Nanobody mutations on a Se/S carrier protein-like domain from Porphyromonas crevioricanis

The difficulty with this site is that it asks for two kinds of chemistry at once. The target is a putative Se/S carrier protein-like domain from Porphyromonas crevioricanis. One part of its surface is helical, with greasy Phe17, Leu18 and Leu21 beside charged Glu22 and Arg25. Next to that run a loop and strands offering His31, Gln32, Val33, Met46, Tyr49 and Pro51. A binder has to cover the greasy patches without leaving the charged and polar groups unanswered. Both the structures and the changes in binding described here were predicted, not measured.

Target: MAGCNSFYVIFASTRAFLQALERIRKADIPHQVRTVPDYLHPECGMCLYIPAAYRSQSEEKIGQQPDTLFID
Starting nanobody: QVQLQESGGGLVQAGGSLRLSCKASGIVFSINTMTWYRQAPGKERELVALIASDGATPTVDSVKGRFTISRDNVQNTVYLEMNNLKPEDTAVYYCNAELPGSPVQYWGQGTQVTVSS

Here is the predicted structure of the unmutated complex.
């Protein structure tokens, strides 16, 4: 519920994370880089934390892929 | 005013090492993600390594195992230790600070690294 104004994006790999981060930065989308607890996504320990108002724009820039998770 | 000042660049022979520093002022350094970028002549600026506020340090494949990023939150400084340098590492290296929860980014003026063969 703290994330009612923000969401997480979780990645399967460091490469996927870095690619998404670059797209988010270039699109001037507000975000934070955070670590993910290992039990949620052990292959990549990094996630993006993004305001909910930017959900649609973020999905467009990052893309929907089976191993990329958008979590409310 | 936010300022980022890079230092430690120079001319080095291939196989050599350099340590870059970026001192930050005017921000709450401990909460920022710090990133090193580089730009070779005629190329777009590219991400090299970042260090999150919690210490995680993902790096791009081209420098994996050769470059190490670290931070000192007491001295408000981020470092890039570069080992086994190659001529293709020749570039201007830029320090970047990202304000959390904002699109705002700050950039240093850059420091030149030149690797001769």
């Amino acid at each position: 519920m703290a994330g009612c104004n923000s969401f997480y994006v979780i990645f399967a790999s460091t490469r996927a994370f870095l690619q998404a981060l670059e797209r988010i930065r270039k699109a001037d989308i507000p975000h934070q880089v955070r670590t993910v607890p290992d039990y949620l996504h052990p292959e990549c320990g990094m996630c993006l934390y993004i305001p909910a108002a930017y959900r649609s724009q973020s999905e467009e820039k990052i893309g929907q892929q089976p191993d990329t998770l958008f979590i409310d | 005013q936010v300022q980022l000042q890079e230092s430690g660049g120079g001319l080095v022979q291939a196989g050599g090492s350099l340590r870059l520093s970026c001192k930050a002022s005017g921000i709450v350094f401990s909460i920022n993600t710090m990133t090193w970028y580089r730009q070779a002549p005629g190329k777009e600026r590219e991400l090299v390594a970042l260090i999150a506020s919690d210490g995680a340090t993902p790096t791009v494949d081209s420098v994996k195992g050769r470059f190490t990023i670290s931070r000192d939150n007491v001295q408000n400084t981020v470092y890039l230790e570069m080992n086994n340098l190659k001529p293709e590492d020749t570039a201007v290296y830029y320090c970047n600070a990202e304000l959390p929860g904002s699109p705002v980014q700050y950039w240093g003026q850059g420091t030149q690294v030149t690797v001769s063969s």

Numbering is sequential along each chain. Each mutant was built on the incumbent, the best design so far, which at first was the starting nanobody.

1. The first mutant carried aspartate in place of Leu50 and aspartate in place of Glu98. Leu50, in CDR2, packed against the target's Phe17. Glu98, in CDR3, formed a salt bridge with Arg25 and hydrogen-bonded to His31. The double mutation yielded a binder predicted to grip the target far less firmly than the incumbent. The model could not place it with confidence, so there were no new contacts to read. A charge facing Phe17 and a shorter acid reaching for Arg25 could each have hurt, and the pair can't be separated. The incumbent stayed.

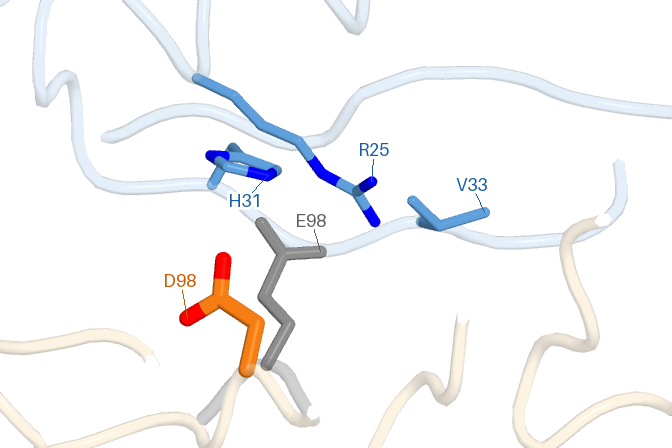
Aspartate in place of Glu98, laid onto the earlier design's pose, with the old side chain in gray, the new one in orange and target residues Arg25, His31 and Val33 in blue. Here and below, any dashes link polar atoms that lie close in one sampled model; the text counts only contacts that most of the models share.

2. Next came lysine in place of Thr33 and alanine in place of Asp54. Thr33, in CDR1, only grazed the target's Arg25 and Val33. Asp54, in CDR2, packed against the target's Thr35 and hydrogen-bonded to its side chain and backbone. Under these two mutations, predicted affinity for the target went down by a wide margin. No trustworthy pose came out. Lysine near Arg25 sets two positive charges close together, which may be part of the trouble, though the alanine was there too. Neither mutation was kept.

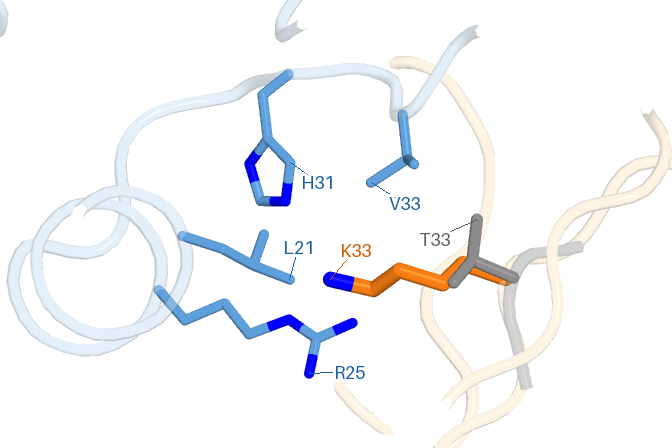
Lysine in place of Thr33, laid onto the earlier design's pose, with target residues Leu21, Arg25, His31 and Val33.

3. This mutant had a single change, alanine in place of Leu50, the CDR2 residue resting on the target's Phe17. Predicted affinity after the mutation stood far below that of the incumbent. Again the model settled on no reliable arrangement. Alanine is still nonpolar but much smaller, so the likely reason is that it filled too little of the space beside Phe17. The incumbent was unchanged.

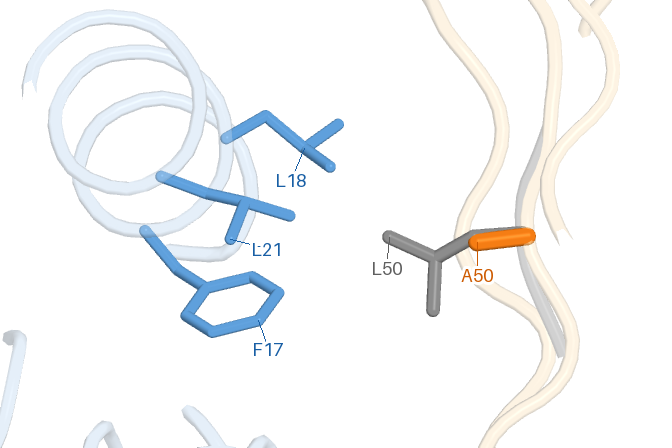
Alanine in place of Leu50, laid onto the earlier design's pose, with target residues Phe17, Leu18 and Leu21.

4. Serine in place of Leu50 was then paired with phenylalanine in place of Leu99. Leu50 had the same Phe17 contact as before, while Leu99, in CDR3, made only slight contact with His31. Here is the call for the pair: predicted binding was sharply down. The complex could not be modelled with confidence. Serine is small and polar, a poor stand-in for leucine against an aromatic ring, but the part played by Phe99 is unknown. Both mutations were dropped.

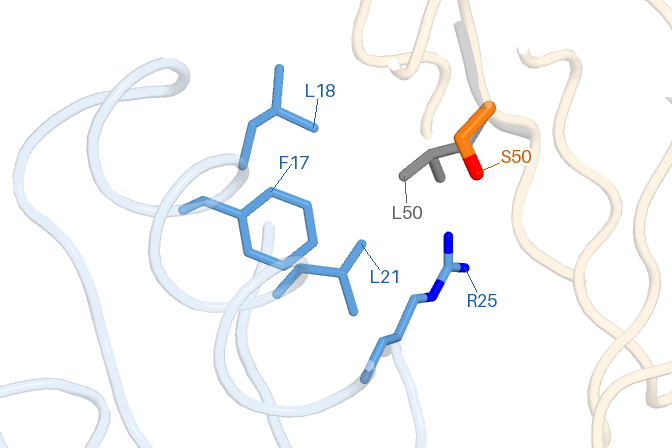
Serine in place of Leu50, laid onto the earlier design's pose, with target residues Phe17, Leu18, Leu21 and Arg25.

5. Attention moved to CDR3, with methionine in place of Pro100, which packed against the target's Gln32. With methionine in place, the target was predicted to be engaged about as well as by the incumbent. Met100 made only light contact with His31 and Gln32. Elsewhere, the binder's Asn32 packed on Gln32 and its side chain hydrogen-bonded to the backbone of the target's Val33, while Thr33 hydrogen-bonded to Arg25. Those gains may have offset the weaker packing at position 100. With no clear advantage, the mutation was not adopted.

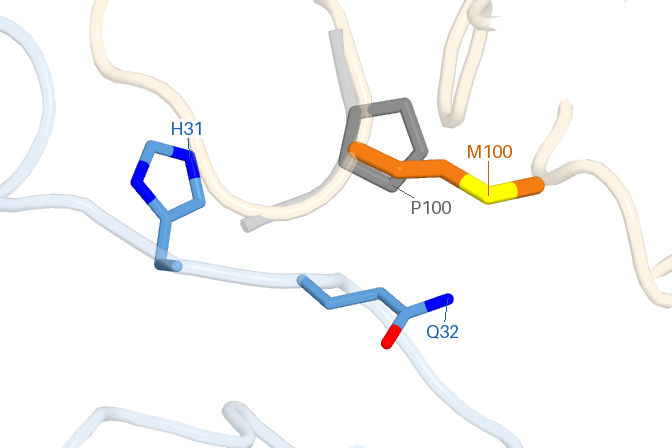
Methionine in place of Pro100, with target residues His31 and Gln32.

6. Four mutations arrived together: glutamate in place of Thr35, valine in place of Leu50, methionine in place of Pro103 and glutamate in place of Gln105. Thr35 hydrogen-bonded to the target's Arg25, Leu50 packed on Phe17, Pro103 on Asp28 and Pro30, and Gln105 on Arg25. The combination yielded a binder predicted to grip the target much less firmly than the incumbent. It had no dependable pose. Valine is smaller than leucine and may have filled the Phe17 contact poorly, but with four changes at once none can be blamed on its own. The incumbent held.

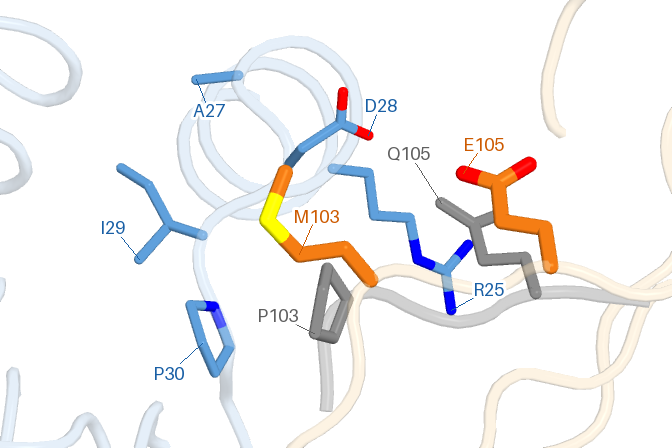
Methionine in place of Pro103 and glutamate in place of Gln105, laid onto the earlier design's pose, with target residues Arg25, Ala27, Asp28, Ile29 and Pro30.

7. This mutant combined serine in place of Asp54 with glycine in place of Leu99. Asp54 packed on and hydrogen-bonded to the target's Thr35; Leu99 just brushed His31. Under the two mutations, predicted affinity for the target fell steeply. The model gave no interface worth interpreting. Glycine is the most flexible residue and might have loosened CDR3, but that is a guess, and the serine can't be ruled out. Neither was carried forward.

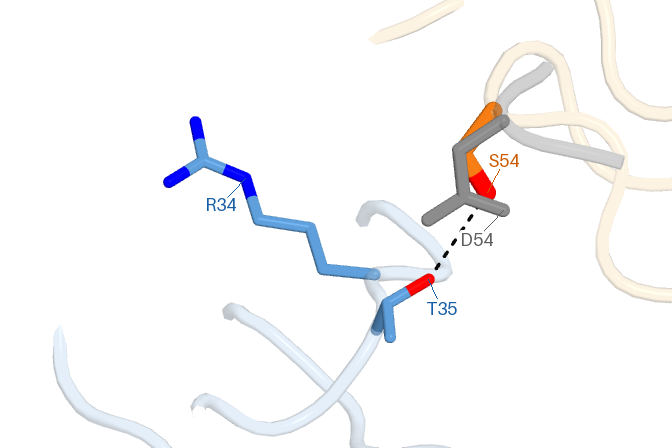
Serine in place of Asp54, with target residues Arg34 and Thr35.

8. Tyrosine in place of Thr35 was tried alone, at the CDR1 position that hydrogen-bonded to the target's Arg25. Predicted affinity after this mutation stood below that of the incumbent. Yet Tyr35 kept the hydrogen bond and also packed on Arg25, and the binder's Tyr37, Asn96 and Gln105 all gained contacts with that arginine. What went missing was Leu47's packing on Leu18 and Gln105's packing on Arg25. The much larger side chain may have pushed its neighbors out of place. The incumbent stayed.

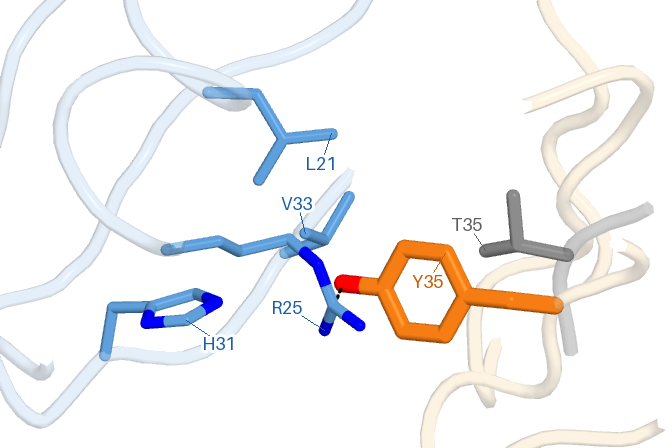
Tyrosine in place of Thr35, with target residues Leu21, Arg25, His31 and Val33.

9. Alanine in place of Pro58 came with isoleucine in place of Gln105. Pro58, in CDR2, packed on the target's Phe17 and Met46, and Gln105 packed on Arg25. Here is the call for this pair: predicted binding was flat. Ala58 packed on Phe17 and Leu18, Ile105 still lay against Arg25, and Leu50 picked up Met46. Asp54 lost its hydrogen bond to the backbone of the target's Thr35. Nonpolar contact was mostly reshuffled, which may be why little changed. The mutations were not taken up.

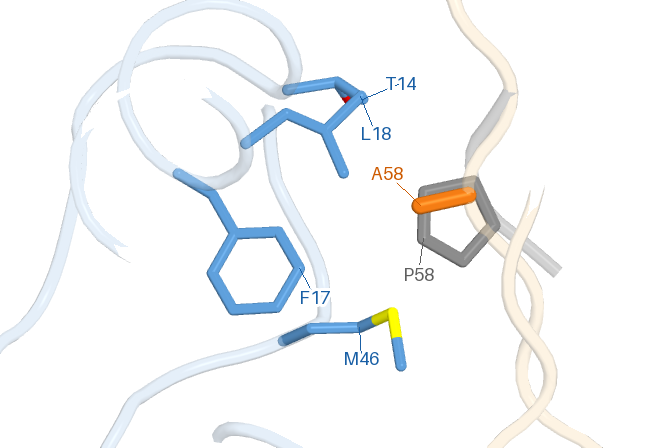
Alanine in place of Pro58, with target residues Thr14, Phe17, Leu18 and Met46.

10. Glutamine in place of Pro100 revisited the CDR3 residue that packed on the target's Gln32. With glutamine there, the target was predicted to be engaged about as well as by the incumbent. Gln100 touched His31 and Gln32 only lightly. As with methionine, Asn32 gained its contacts with Gln32 and the Val33 backbone, and Thr33 its hydrogen bond to Arg25. A polar and a nonpolar side chain behaved alike, so the chemistry at this position may matter little. The incumbent kept its proline.

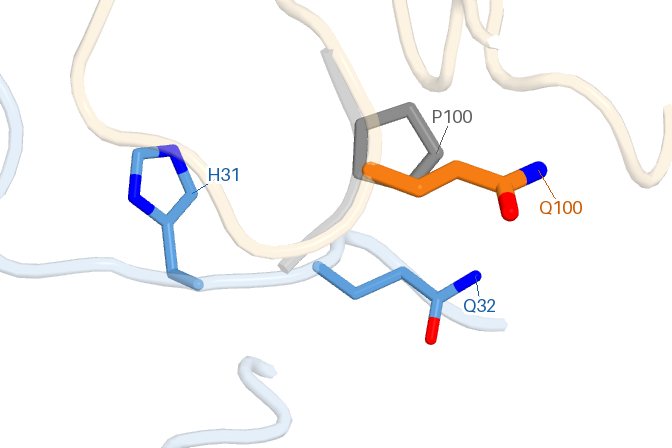
Glutamine in place of Pro100, with target residues His31 and Gln32.

11. Glycine in place of Thr35 removed the side chain that hydrogen-bonded to the target's Arg25. The mutation yielded a binder predicted to grip the target far less firmly than the incumbent. No pose could be trusted. Glycine has no side chain with which to make that hydrogen bond, which is probably at least part of the reason. The mutation was rejected.

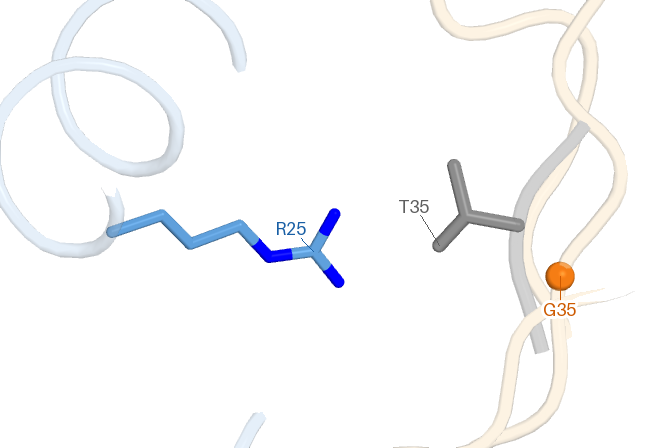
Glycine in place of Thr35, with target residue Arg25.

12. Another set of four followed: serine in place of Thr35, histidine in place of Leu50, isoleucine in place of Thr59 and threonine in place of Ser102. Thr35 hydrogen-bonded to Arg25 and Leu50 packed on Phe17. Thr59 lay at the fringe of Thr14 and Leu18, and Ser102 at that of Pro30 and His31. Under this set, predicted affinity for the target dropped a long way. The model offered no firm placement. Histidine is more polar than leucine and may suit the greasy patch poorly, though the other three changes cloud the picture. Nothing was carried forward.

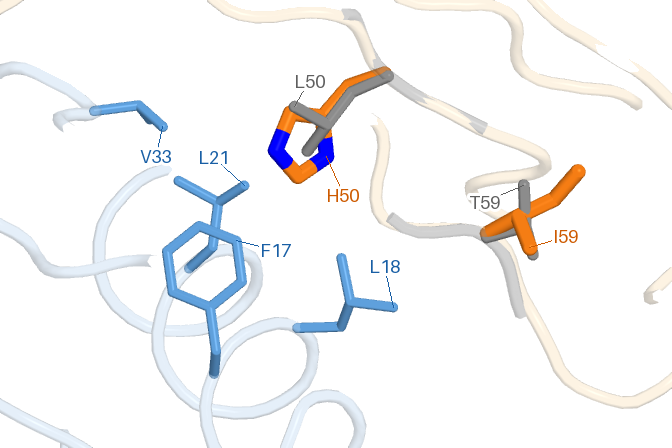
Histidine in place of Leu50 and isoleucine in place of Thr59, laid onto the earlier design's pose, with target residues Phe17, Leu18, Leu21 and Val33.

13. Aspartate in place of Pro58 put a charge where proline had packed on the target's Phe17 and Met46. Predicted affinity after the mutation stood roughly level with that of the incumbent. Asp58 kept both contacts and added Thr14. In exchange, Asp54 lost its hydrogen bond to the backbone of the target's Thr35, and Ala56 its packing on Met46. Gains and losses may simply have balanced. The proline remained.

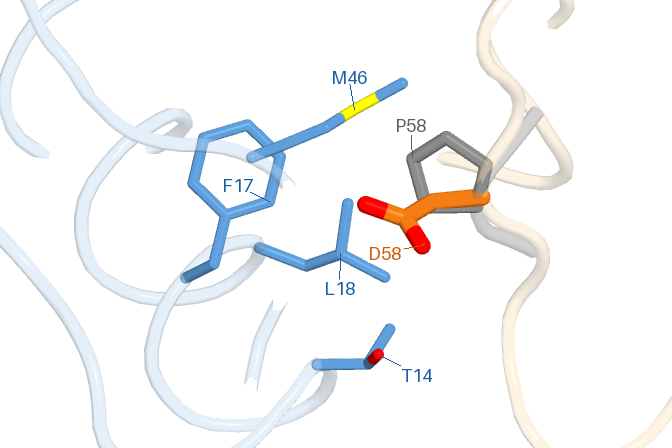
Aspartate in place of Pro58, with target residues Thr14, Phe17, Leu18 and Met46.

14. Leucine in place of Gly101 added a side chain in CDR3, where glycine's only contact was a backbone-to-backbone hydrogen bond with the target's His31. Here is the call for leucine: predicted binding was up. The backbone hydrogen bond survived, and Leu101 also packed on His31, Gln32, Tyr49 and Pro51. The likely reason is the added nonpolar surface, where glycine had offered none. This mutant became the incumbent, and Leu101 was carried forward.

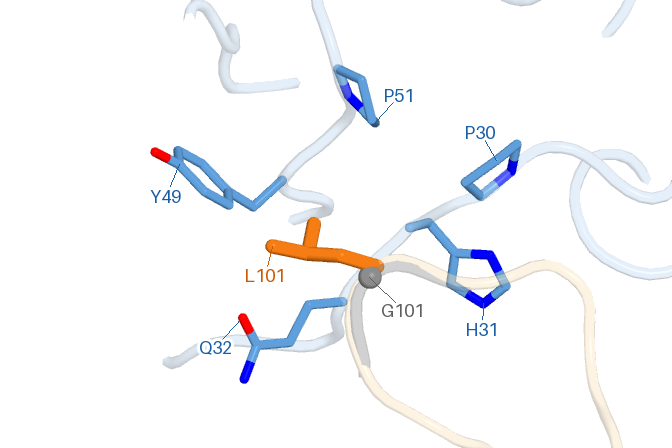
Leucine in place of Gly101, with target residues Pro30, His31, Gln32, Tyr49 and Pro51.

15. On that background came valine in place of Thr33 and leucine in place of Ala52. Thr33 only skimmed the target's Arg25 and Val33, and Ala52, in CDR2, was just within reach of Val33 and Met46. With both in place, the target was predicted to be engaged better than by the incumbent. Leu52 packed on Val33, Arg34 and Met46, while Val33 of the binder touched no more than threonine had. Asn32 gained its contacts with Gln32 and the Val33 backbone, and Glu98 packed on Arg25. Asp54 lost every contact with the target's Thr35. The larger nonpolar side chain at 52 is a plausible source of the gain, but the two mutations were not tested apart. Both were carried forward.

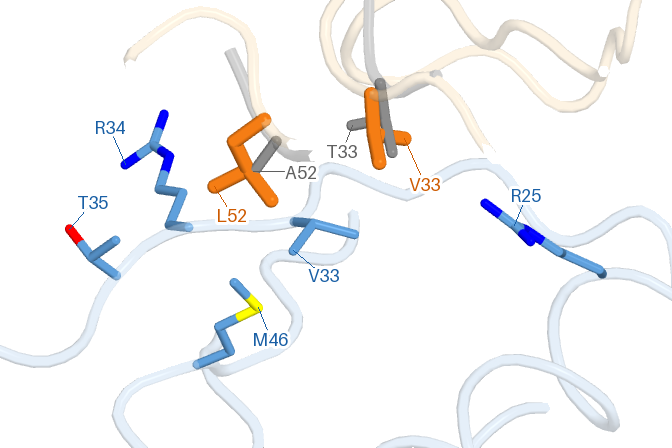
Leucine in place of Ala52 and valine in place of Thr33, with target residues Arg25, Val33, Arg34, Thr35 and Met46.

16. Aspartate in place of Thr35 swapped the hydrogen bond to the target's Arg25 for a possible ion pair. The mutation yielded a binder predicted to grip the target less firmly than the incumbent. The salt bridge with Arg25 did form. However, Leu47 lost its packing on Leu18 and Glu22, and Gln105 its hydrogen bond to the backbone of Arg25. The new charge pair probably did not repay those losses. Thr35 stayed.

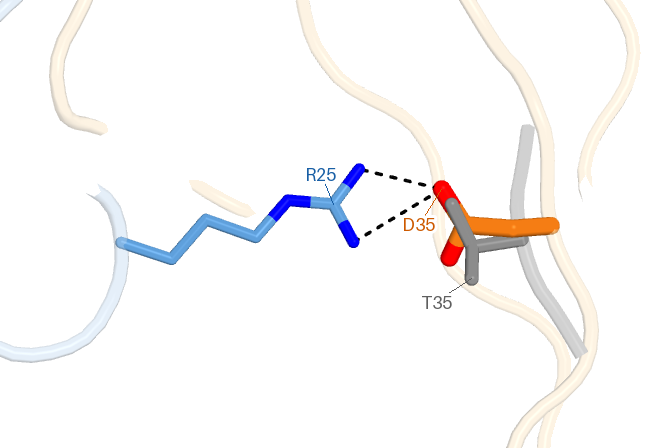
Aspartate in place of Thr35, with target residue Arg25.

17. Phenylalanine in place of Leu50 was combined with glutamine in place of Pro100. In the incumbent, Leu50 now packed on the target's Met46, and Pro100 on Gln32. Under the pair, predicted affinity for the target went far down. The pose was too uncertain to read. Glutamine at 100 had been neutral by itself on the starting design, so suspicion falls on the bulkier, aromatic phenylalanine, without proof on this background. Both were discarded.

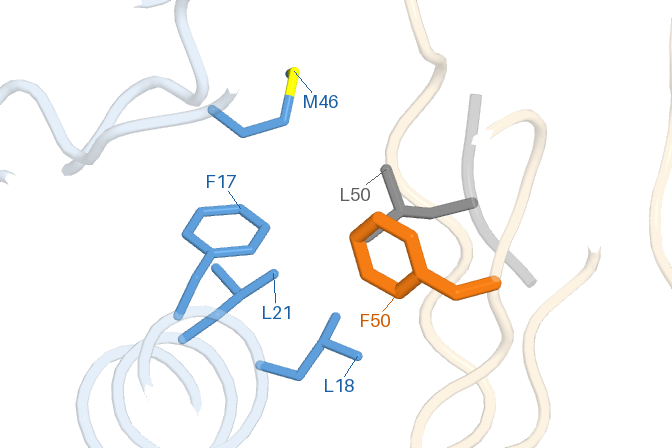
Phenylalanine in place of Leu50, with target residues Phe17, Leu18, Leu21 and Met46.

18. The last mutant had threonine in place of Val28, serine in place of Phe29, alanine in place of Pro58 and methionine in place of Leu101. Val28 and Phe29, in CDR1, had no lasting contact with the target. Pro58 packed on Met46, and Leu101 on His31, Gln32, Tyr49 and Pro51 besides its backbone hydrogen bond to His31. Predicted affinity after the four mutations stood above that of the incumbent. Ala58 still packed on Met46. Met101 kept the backbone hydrogen bond and traded packing on His31 for packing on Ile50. Methionine's longer, flexible side chain may have helped, but the gain belongs to the set. All four were carried forward.

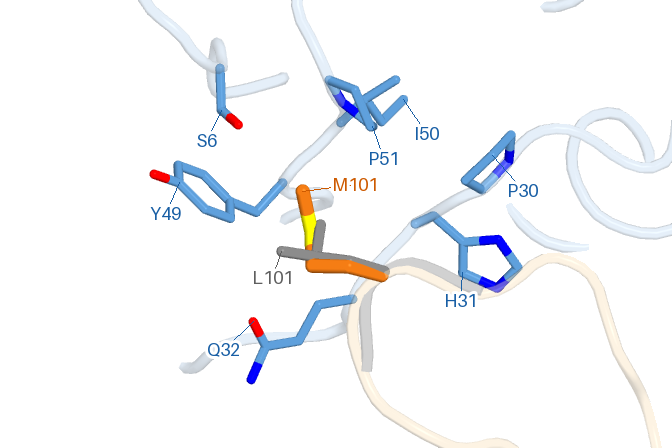
Methionine in place of Leu101, with target residues Ser6, Pro30, His31, Gln32, Tyr49, Ile50 and Pro51.

That mutant was the overall best, and it was predicted to bind far better than the starting nanobody. It combined Thr28, Ser29, Val33, Leu52, Ala58 and Met101.

Final nanobody: QVQLQESGGGLVQAGGSLRLSCKASGITSSINVMTWYRQAPGKERELVALILSDGATATVDSVKGRFTISRDNVQNTVYLEMNNLKPEDTAVYYCNAELPMSPVQYWGQGTQVTVSS

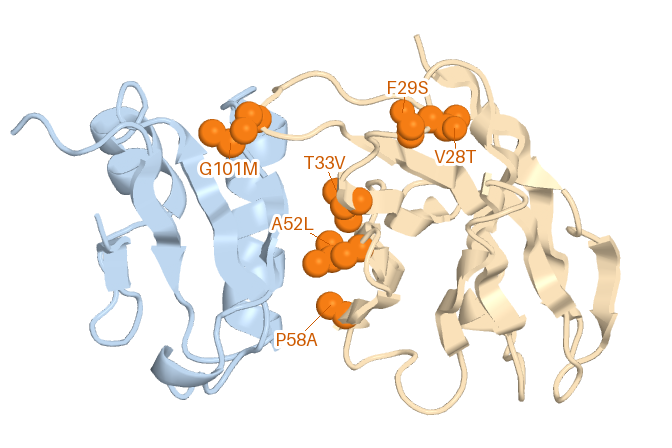
The whole final complex, with the target in pale blue, the binder in pale orange and the side chains that differ from the start as orange spheres.

As for what this target wants from a binder, the predictions favored leucine at position 50, set against the greasy patch around Phe17, Leu18 and Met46. Alanine alone was far worse there, and aspartate, serine, valine, histidine and phenylalanine all appeared in mutants that failed badly, though always with company. Position 35 favored threonine, a small side chain that hydrogen-bonded to Arg25. Glycine, tyrosine and aspartate each did worse alone, so more contact or more charge on that arginine was no improvement. Position 101 favored a sizeable nonpolar side chain over glycine: leucine helped by itself, and methionine served well within a winning set. Leucine at 52 looked useful against Val33 and Met46, with the caveat that it arrived alongside Val33 in the binder.

Glu98 is worth keeping for its salt bridge with Arg25, although its only replacement was tested beside a damaging kind of change at 50. Positions 58 and 100 were forgiving and are reasonable places to tune other properties. Asp54's contacts with the target's Thr35 seemed dispensable, since a better design lost them, yet both replacements of Asp54 sat in failed pairs. The things to avoid are shrinking, enlarging or adding polarity at 50, replacing Thr35, and, more tentatively, placing a positive charge near Arg25.